The target is a heme NO-binding domain-containing protein from Halieaceae.

Target sequence: MYGIINSSFKKYIVEVYGDEQGAEISDSSGVKPEVFNEYRRHDDENTLALLKAAVEFTGETPDHHLRQFGRFWVRRVATNDFRGLIDSYGGDFVSLIQNLNSMHKEISGTFLDYSPPSFAIKELTESRYSVTYQSHRQGFTPFVLGILEELGDFYGLVTTIEAVETTLSDKGEKSVICIEIPKKVLEV

Starting minibinder: SLSLKEQLQMIRFKMMMFMAFQFIADPGGDGGLSEEEEEKLDEAMMKLLEKYEELEEQYEEEKRKQQ

Folding the sequences together gives this model.
Amino acid sequence: MYGIINSSFKKYIVEVYGDEQGAEISDSSGVKPEVFNEYRRHDDENTLALLKAAVEFTGETPDHHLRQFGRFWVRRVATNDFRGLIDSYGGDFVSLIQNLNSMHKEISGTFLDYSPPSFAIKELTESRYSVTYQSHRQGFTPFVLGILEELGDFYGLVTTIEAVETTLSDKGEKSVICIEIPKKVLEV
Amino acid sequence: SLSLKEQLQMIRFKMMMFMAFQFIADPGGDGGLSEEEEEKLDEAMMKLLEKYEELEEQYEEEKRKQQ
Repeated sequence: MYGIINSSFKKYIVEVYGDEQGAEISDSSGVKPEVFNEYRRHDDENTLALLKAAVEFTGETPDHHLRQFGRFWVRRVATNDFRGLIDSYGGDFVSLIQNLNSMHKEISGTFLDYSPPSFAIKELTESRYSVTYQSHRQGFTPFVLGILEELGDFYGLVTTIEAVETTLSDKGEKSVICIEIPKKVLEV
Repeated sequence: SLSLKEQLQMIRFKMMMFMAFQFIADPGGDGGLSEEEEEKLDEAMMKLLEKYEELEEQYEEEKRKQQ
């Protein structure tokens, strides 16, 4: 994984739990300082060690931390002016999710043998959607939930994740995420 | 059309979301990518960074001309 994942996870811990806990996560995980070099890739075991240390110090589950880290990634890492970005990207949540596949393919291209993660969104009713997430890696659906929740919040919508159905296989993980996206909240 | 500033924000978002997708999908060189495939992925990311830097330079040049 790129070191920006490791440094961002530490920043997430600092934001929620404070500087002392951020330092403790680094120390108790046993990772070397070089794994925080953002433009270099490091073994996944380093990232998992940081997650394990966070679970041990906070008492929260791995799924909890992955979900909160997904929210942090959108809020702090992927953008610093979300309104400007949303206006550029087509102005609504559904369009943004559709564009995530586009962005992934733009960067990875067709030269890789594996399928990148995919996001498909389908309207079930006027206010309900299903997002189908597929990936070769298992256990990261909570991170995707955090991303979707934070993106919804930035559109000023009360997005509610109503159901998650996950299927595991030798090809990875598939989750069908049912989301309620009500019409714009009215103030009276 | 998008301003240069908006184009820069767009590329940054793409790069950062791509890294999140690698976190989700890429098992870190042990799961599904050969060393050669990993290098090609790094090259693709470096090309996107170069494009970002070119646009950033154009933005700074336009900013100087408007002063």

All structures and binding outcomes here were computed rather than measured, with each verdict resting on a predicted interface.

## Step 1: A44P

A44, in the binder's second helix, lay against target F111. With proline there, predicted binding was about unchanged, and the starting design remained the baseline. P44 kept F111 and added target S108. Proline usually strains a helix, but any such cost did not show in the outcome.

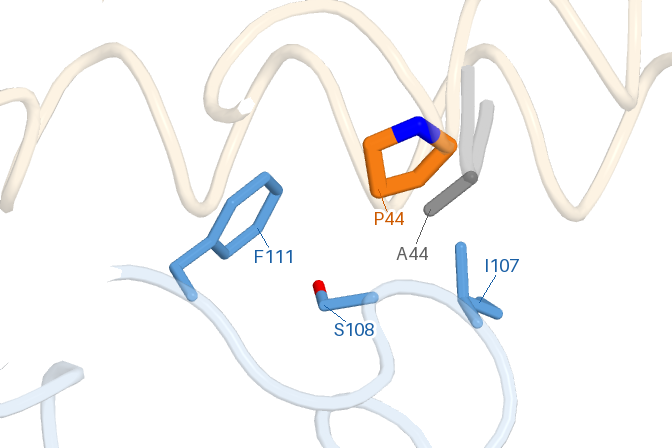
A44P beside target I107, S108 and F111, with the old side chain in gray, the new one in orange and target residues in blue. Throughout, dashed lines are the polar contacts of just the one model drawn; only those that persist from model to model count as bonds in the text.

## Step 2: E38Q and K40L

In the second helix, binder E38 grazed target R41, and binder K40 rested on target F111. The double mutant was less likely to bind, by the model, and was dropped. It could not be placed reliably on the target, so there were no new contacts to explain the decline or single out a mutation.

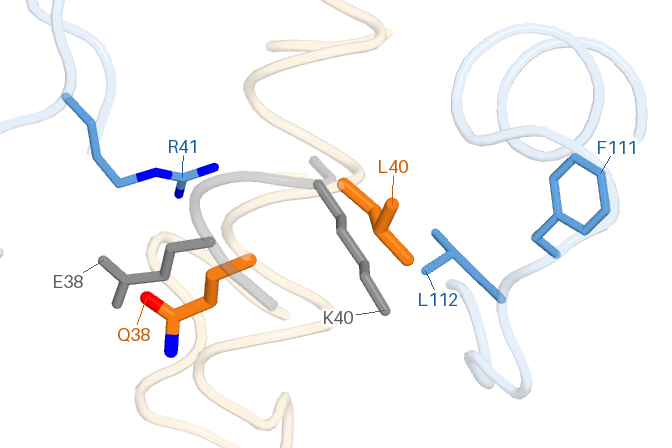
K40L and E38Q with target R41, F111 and L112.

## Step 3: R12Q, F18R and L33E

In the first helix, R12 hydrogen-bonded to the backbone of target V77, and F18 touched target I107 and S108. L33, in the loop, met target Y114. This variant was predicted to bind more weakly and was set aside. Its placement was also uncertain. Putting charges at two hydrophobic contacts may have been costly, though R12Q could have contributed.

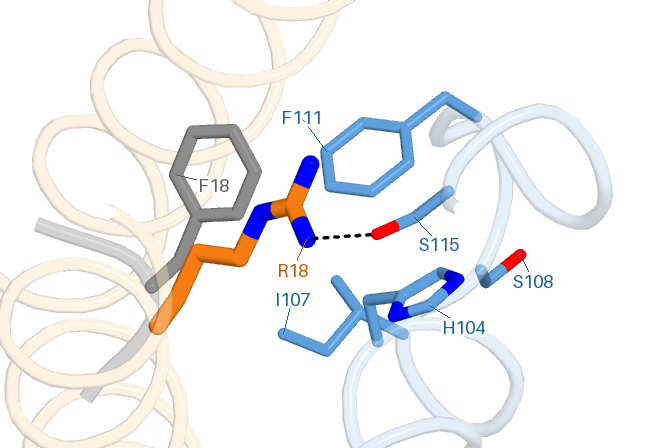
F18R with target H104, I107, S108, F111 and S115.

## Step 4: A20F, L41Y and A44L

Binder A20 sat against target W73 and F143, while binder L41 and A44 touched target L112 and F111, respectively. The modelled interface came out about even, and the baseline stayed.

The binder shifted on the target. F20 kept only W73, L44 stayed on F111, and Y41 packed against target F111 and Y114 while hydrogen-bonding to the D113 and Y114 backbone. Gains and losses may have cancelled.

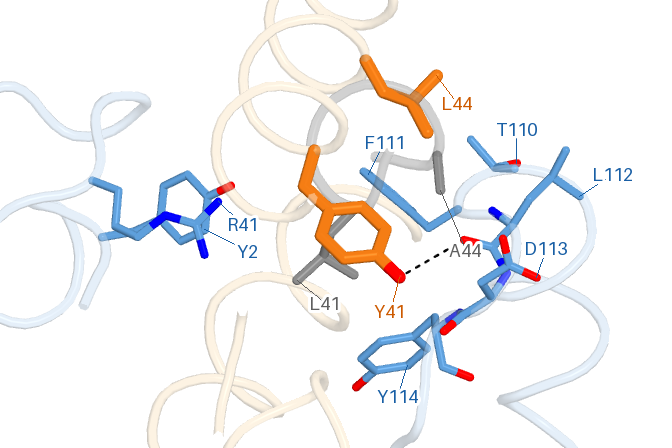
L41Y and A44L with target Y2, R41 and the stretch from T110 to Y114.

## Step 5: F23W and A25S

Near the end of the first helix, F23 occupied a pocket of target M1, I5, L66, F69, F140 and F143, with a backbone hydrogen bond to target R137. A25 touched target P117. The pair was predicted to bind more tightly and became the baseline.

W23 exchanged L66 for target T47 and kept the other contacts. S25 hydrogen-bonded to the backbone of target S115 and touched P116 as well as P117. Fuller pocket filling, the added hydrogen bond, or both could account for the gain.

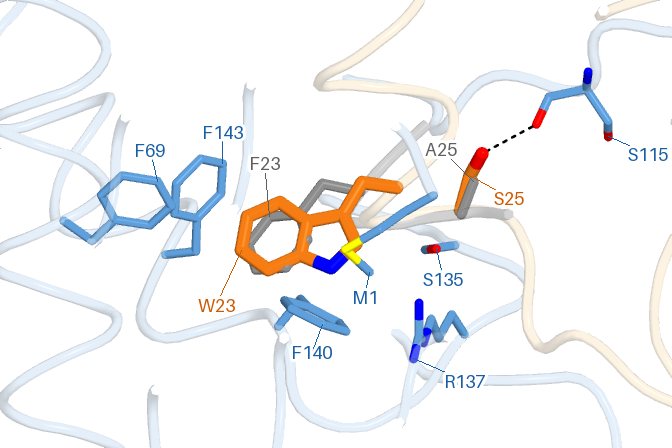
F23W and A25S with target M1, F69, S115, S135, R137, F140 and F143.

## Step 6: M19E

M19, in the first helix, packed against target Y2, I4 and Y39. With glutamate, the modelled interface deteriorated sharply, so methionine stayed. E19 lay among target Y2, I4 and W73, and the salt bridge from binder E38 to target R41 disappeared. A carboxylate probably pays heavily for shedding water in such nonpolar surroundings.

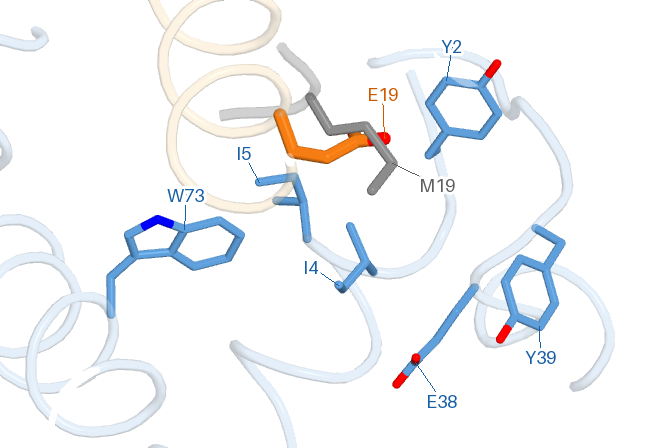
M19E with target Y2, I4, I5, E38, Y39 and W73.

## Step 7: M19Q

The same methionine, resting on target Y2, I4 and Y39, was changed to glutamine. Predicted binding held roughly steady, and the baseline was kept. Q19 touched only I4. Since glutamine resembles glutamate in shape but is neutral, the previous penalty likely came from charge more than from lost packing.

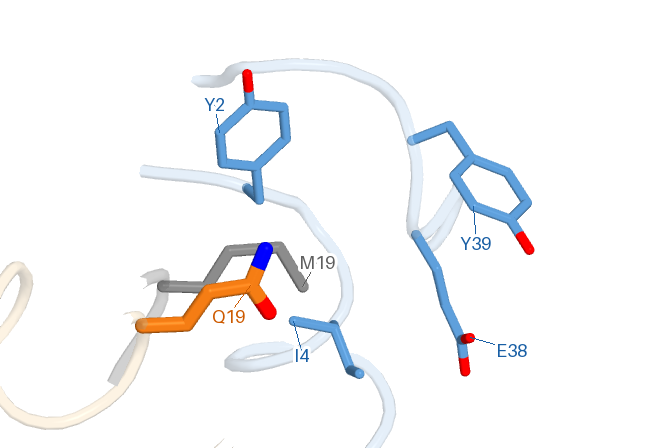
M19Q with target Y2, I4, E38 and Y39.

## Step 8: I24L and S25A

Binder I24 contacted target P117, Y133, F140 and F143 and made a backbone hydrogen bond to S135. Binder S25 bonded to the target S115 backbone and touched P116 and P117. Together the mutations were computed to be unfavorable and were discarded.

L24 kept all of isoleucine's contacts and added target V144, whereas A25 retained only P117. That makes the lost serine hydrogen bond the likelier cause, although leucine's different shape could also matter.

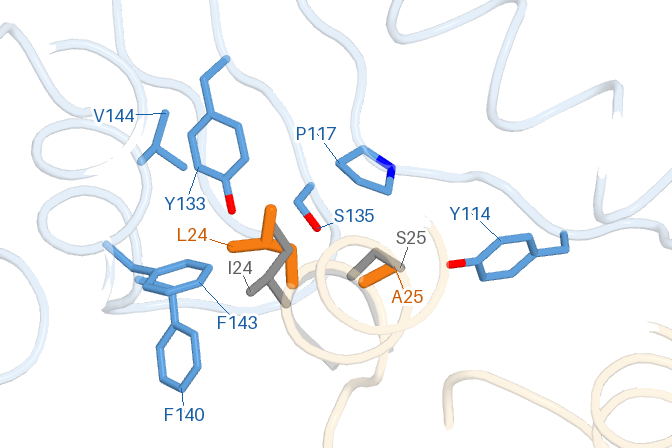
I24L and S25A with target Y114, P117, Y133, S135, F140, F143 and V144.

## Step 9: A20L

In this baseline, binder A20 touched only target W73. The leucine variant was expected to be a stronger binder and was carried forward.

L20 reached both W73 and target F143, while binder M16 and M17 picked up target F82 and M103, respectively. Leucine probably fills space that alanine left between the aromatic rings. Phenylalanine may have fitted less well in step 4, but its accompanying mutations blur the comparison.

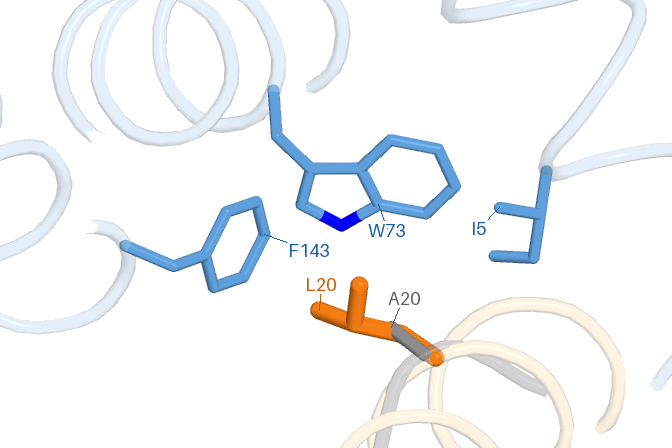
A20L with target I5, W73 and F143.

## Step 10: Q9N, M10R and L41Q

Early in the first helix, Q9 only brushed target D81, F82 and L85, and M10 brushed L85. Binder L41 rested on target F111. The modelled interface improved, making this the new baseline.

N9 packed against D81 and F82 and hydrogen-bonded to the D81 backbone, while R10 settled on L85. Binder Q41 hydrogen-bonded to target R41 and the L112 backbone, and binder R12 gained a salt bridge to D81. Better polar pairing plausibly helped, but no one mutation can take the credit.

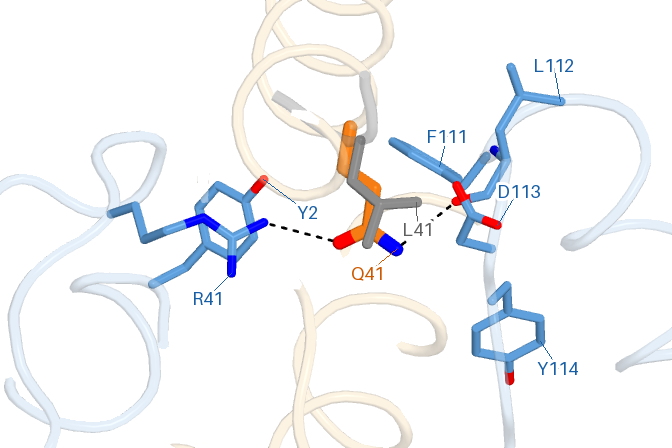
L41Q with target Y2, R41 and F111 through Y114.

## Step 11: I24R

Binder I24 was nestled against target P117, F140 and F143, its backbone bonded to target S135. Arginine made the design less likely to bind, by the model, and was not kept. R24 touched only target S115, having lost both the hydrophobic packing and the hydrogen bond. The pocket apparently could not accommodate a long, charged side chain.

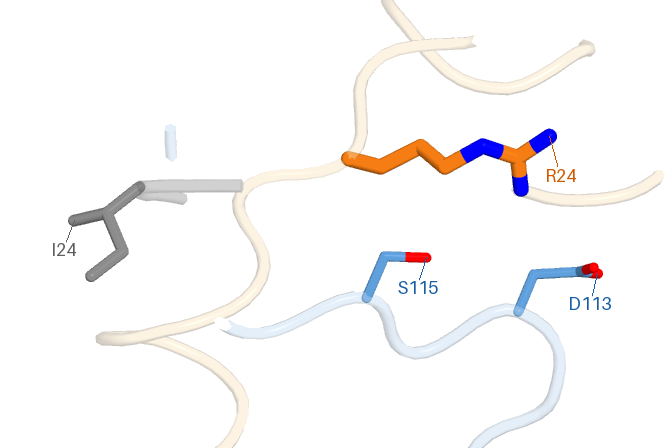
I24R with target D113 and S115, the old binder being superimposed on the new pose.

## Step 12: R10V, M15H and E37D

Binder R10 lay on target L85 and binder M15 on target Y39, while binder E37 touched the like-charged target D113. This combination was expected to be a much weaker binder and was rejected.

V10 kept L85, D37 moved to target L112, and H15 left Y39 and only skimmed target I4. Binder K14 also lost its hydrogen bond to target T110. The lost methionine packing is one candidate, but the contacts do not clearly explain so large a drop.

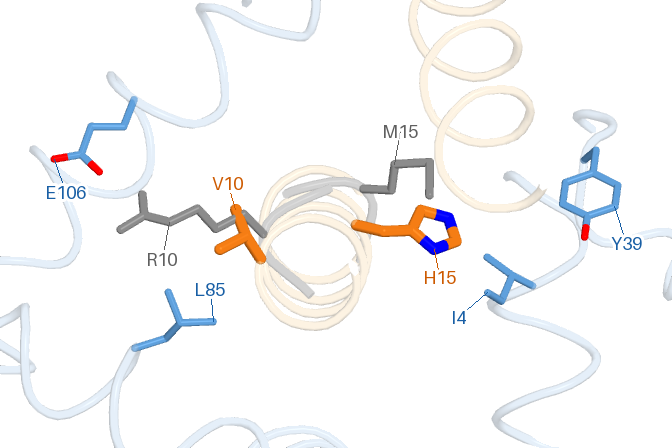
M15H and R10V with target I4, Y39, L85 and E106.

## Step 13: L49Q

L49, farther along the second helix, leaned on target Y39. Glutamine was computed to be roughly neutral, leaving the baseline in place. Q49 still touched Y39, suggesting that this contact does not require a purely hydrophobic side chain.

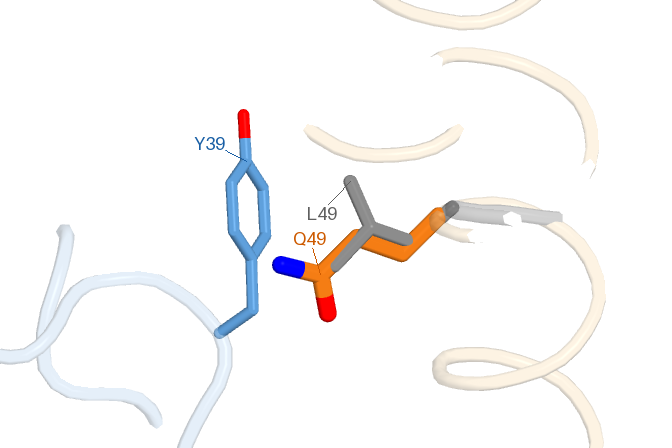
L49Q beside target Y39.

## Step 14: E38K and A44E

Binder E38 formed a salt bridge with target R41, and binder A44 touched target F111. Predicted binding hardly moved, and neither mutation was adopted.

K38 stayed against R41 without the salt bridge. E44 kept F111 and hydrogen-bonded to the target L112 backbone, a bond that binder Q41 lost. The salt bridge may contribute little, or E44 may have compensated.

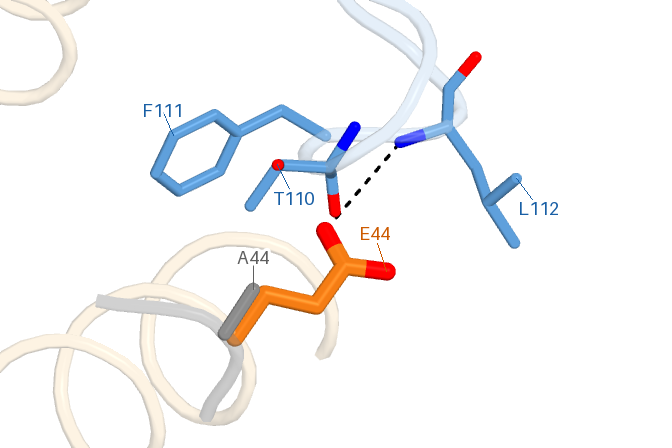
A44E with target T110, F111 and L112.

## Step 15: K14M, D26T and M45L

Binder K14 hydrogen-bonded to target T110 and packed on it and F111. D26, in the loop, made a backbone hydrogen bond to target R137, and binder M45 contacted target Y2, Y39 and F111. The modelled interface was about as good as before, so the baseline stood.

M14 traded its hydrogen bond for added contact with target E106, T26 only grazed R137, and L45 kept methionine's partners. Those hydrogen bonds seem dispensable, at least in this combination.

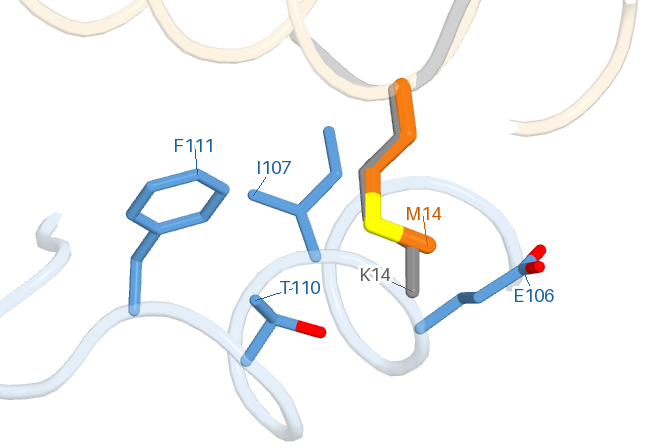
K14M with target E106, I107, T110 and F111.

## The final design and what the target favors

The best design came from step 10 and carried Q9N, M10R, A20L, F23W, A25S and L41Q. Its interface was confidently modelled, and it was predicted to bind far more tightly than the starting design.

Final sequence: SLSLKEQLNRIRFKMMMFMLFQWISDPGGDGGLSEEEEEKQDEAMMKLLEKYEELEEQYEEEKRKQQ

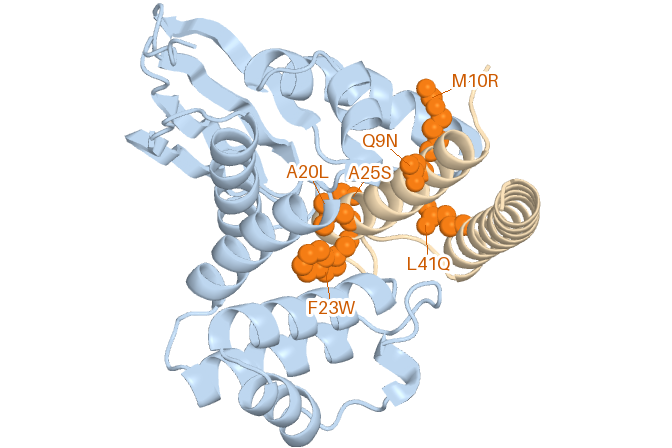
The final complex, with the target in pale blue, the binder in pale orange and side chains that differ from the start as orange spheres.

The predictions favor a hydrophobic first helix. Its core contacts were leucine at 20 against target W73 and F143, tryptophan at 23 among target M1, I5, F69, F140 and F143, and isoleucine at 24 against target P117, F140 and F143. Binder F13, M15, M16, M17, F18 and F21 extended this surface, though none was tested alone.

Around that core, the favored designs had polar groups able to bond to the target's backbone: serine at 25 to S115, asparagine at 9 to D81, and glutamine at 41 to L112. Each arrived with other mutations, so its individual value is uncertain. Binder positions 44 and 49 appeared tolerant.

Above all, the predictions argue against charge in the hydrophobic contacts, particularly glutamate at 19 and arginine at 24. Position 19 accepted either methionine or neutral glutamine.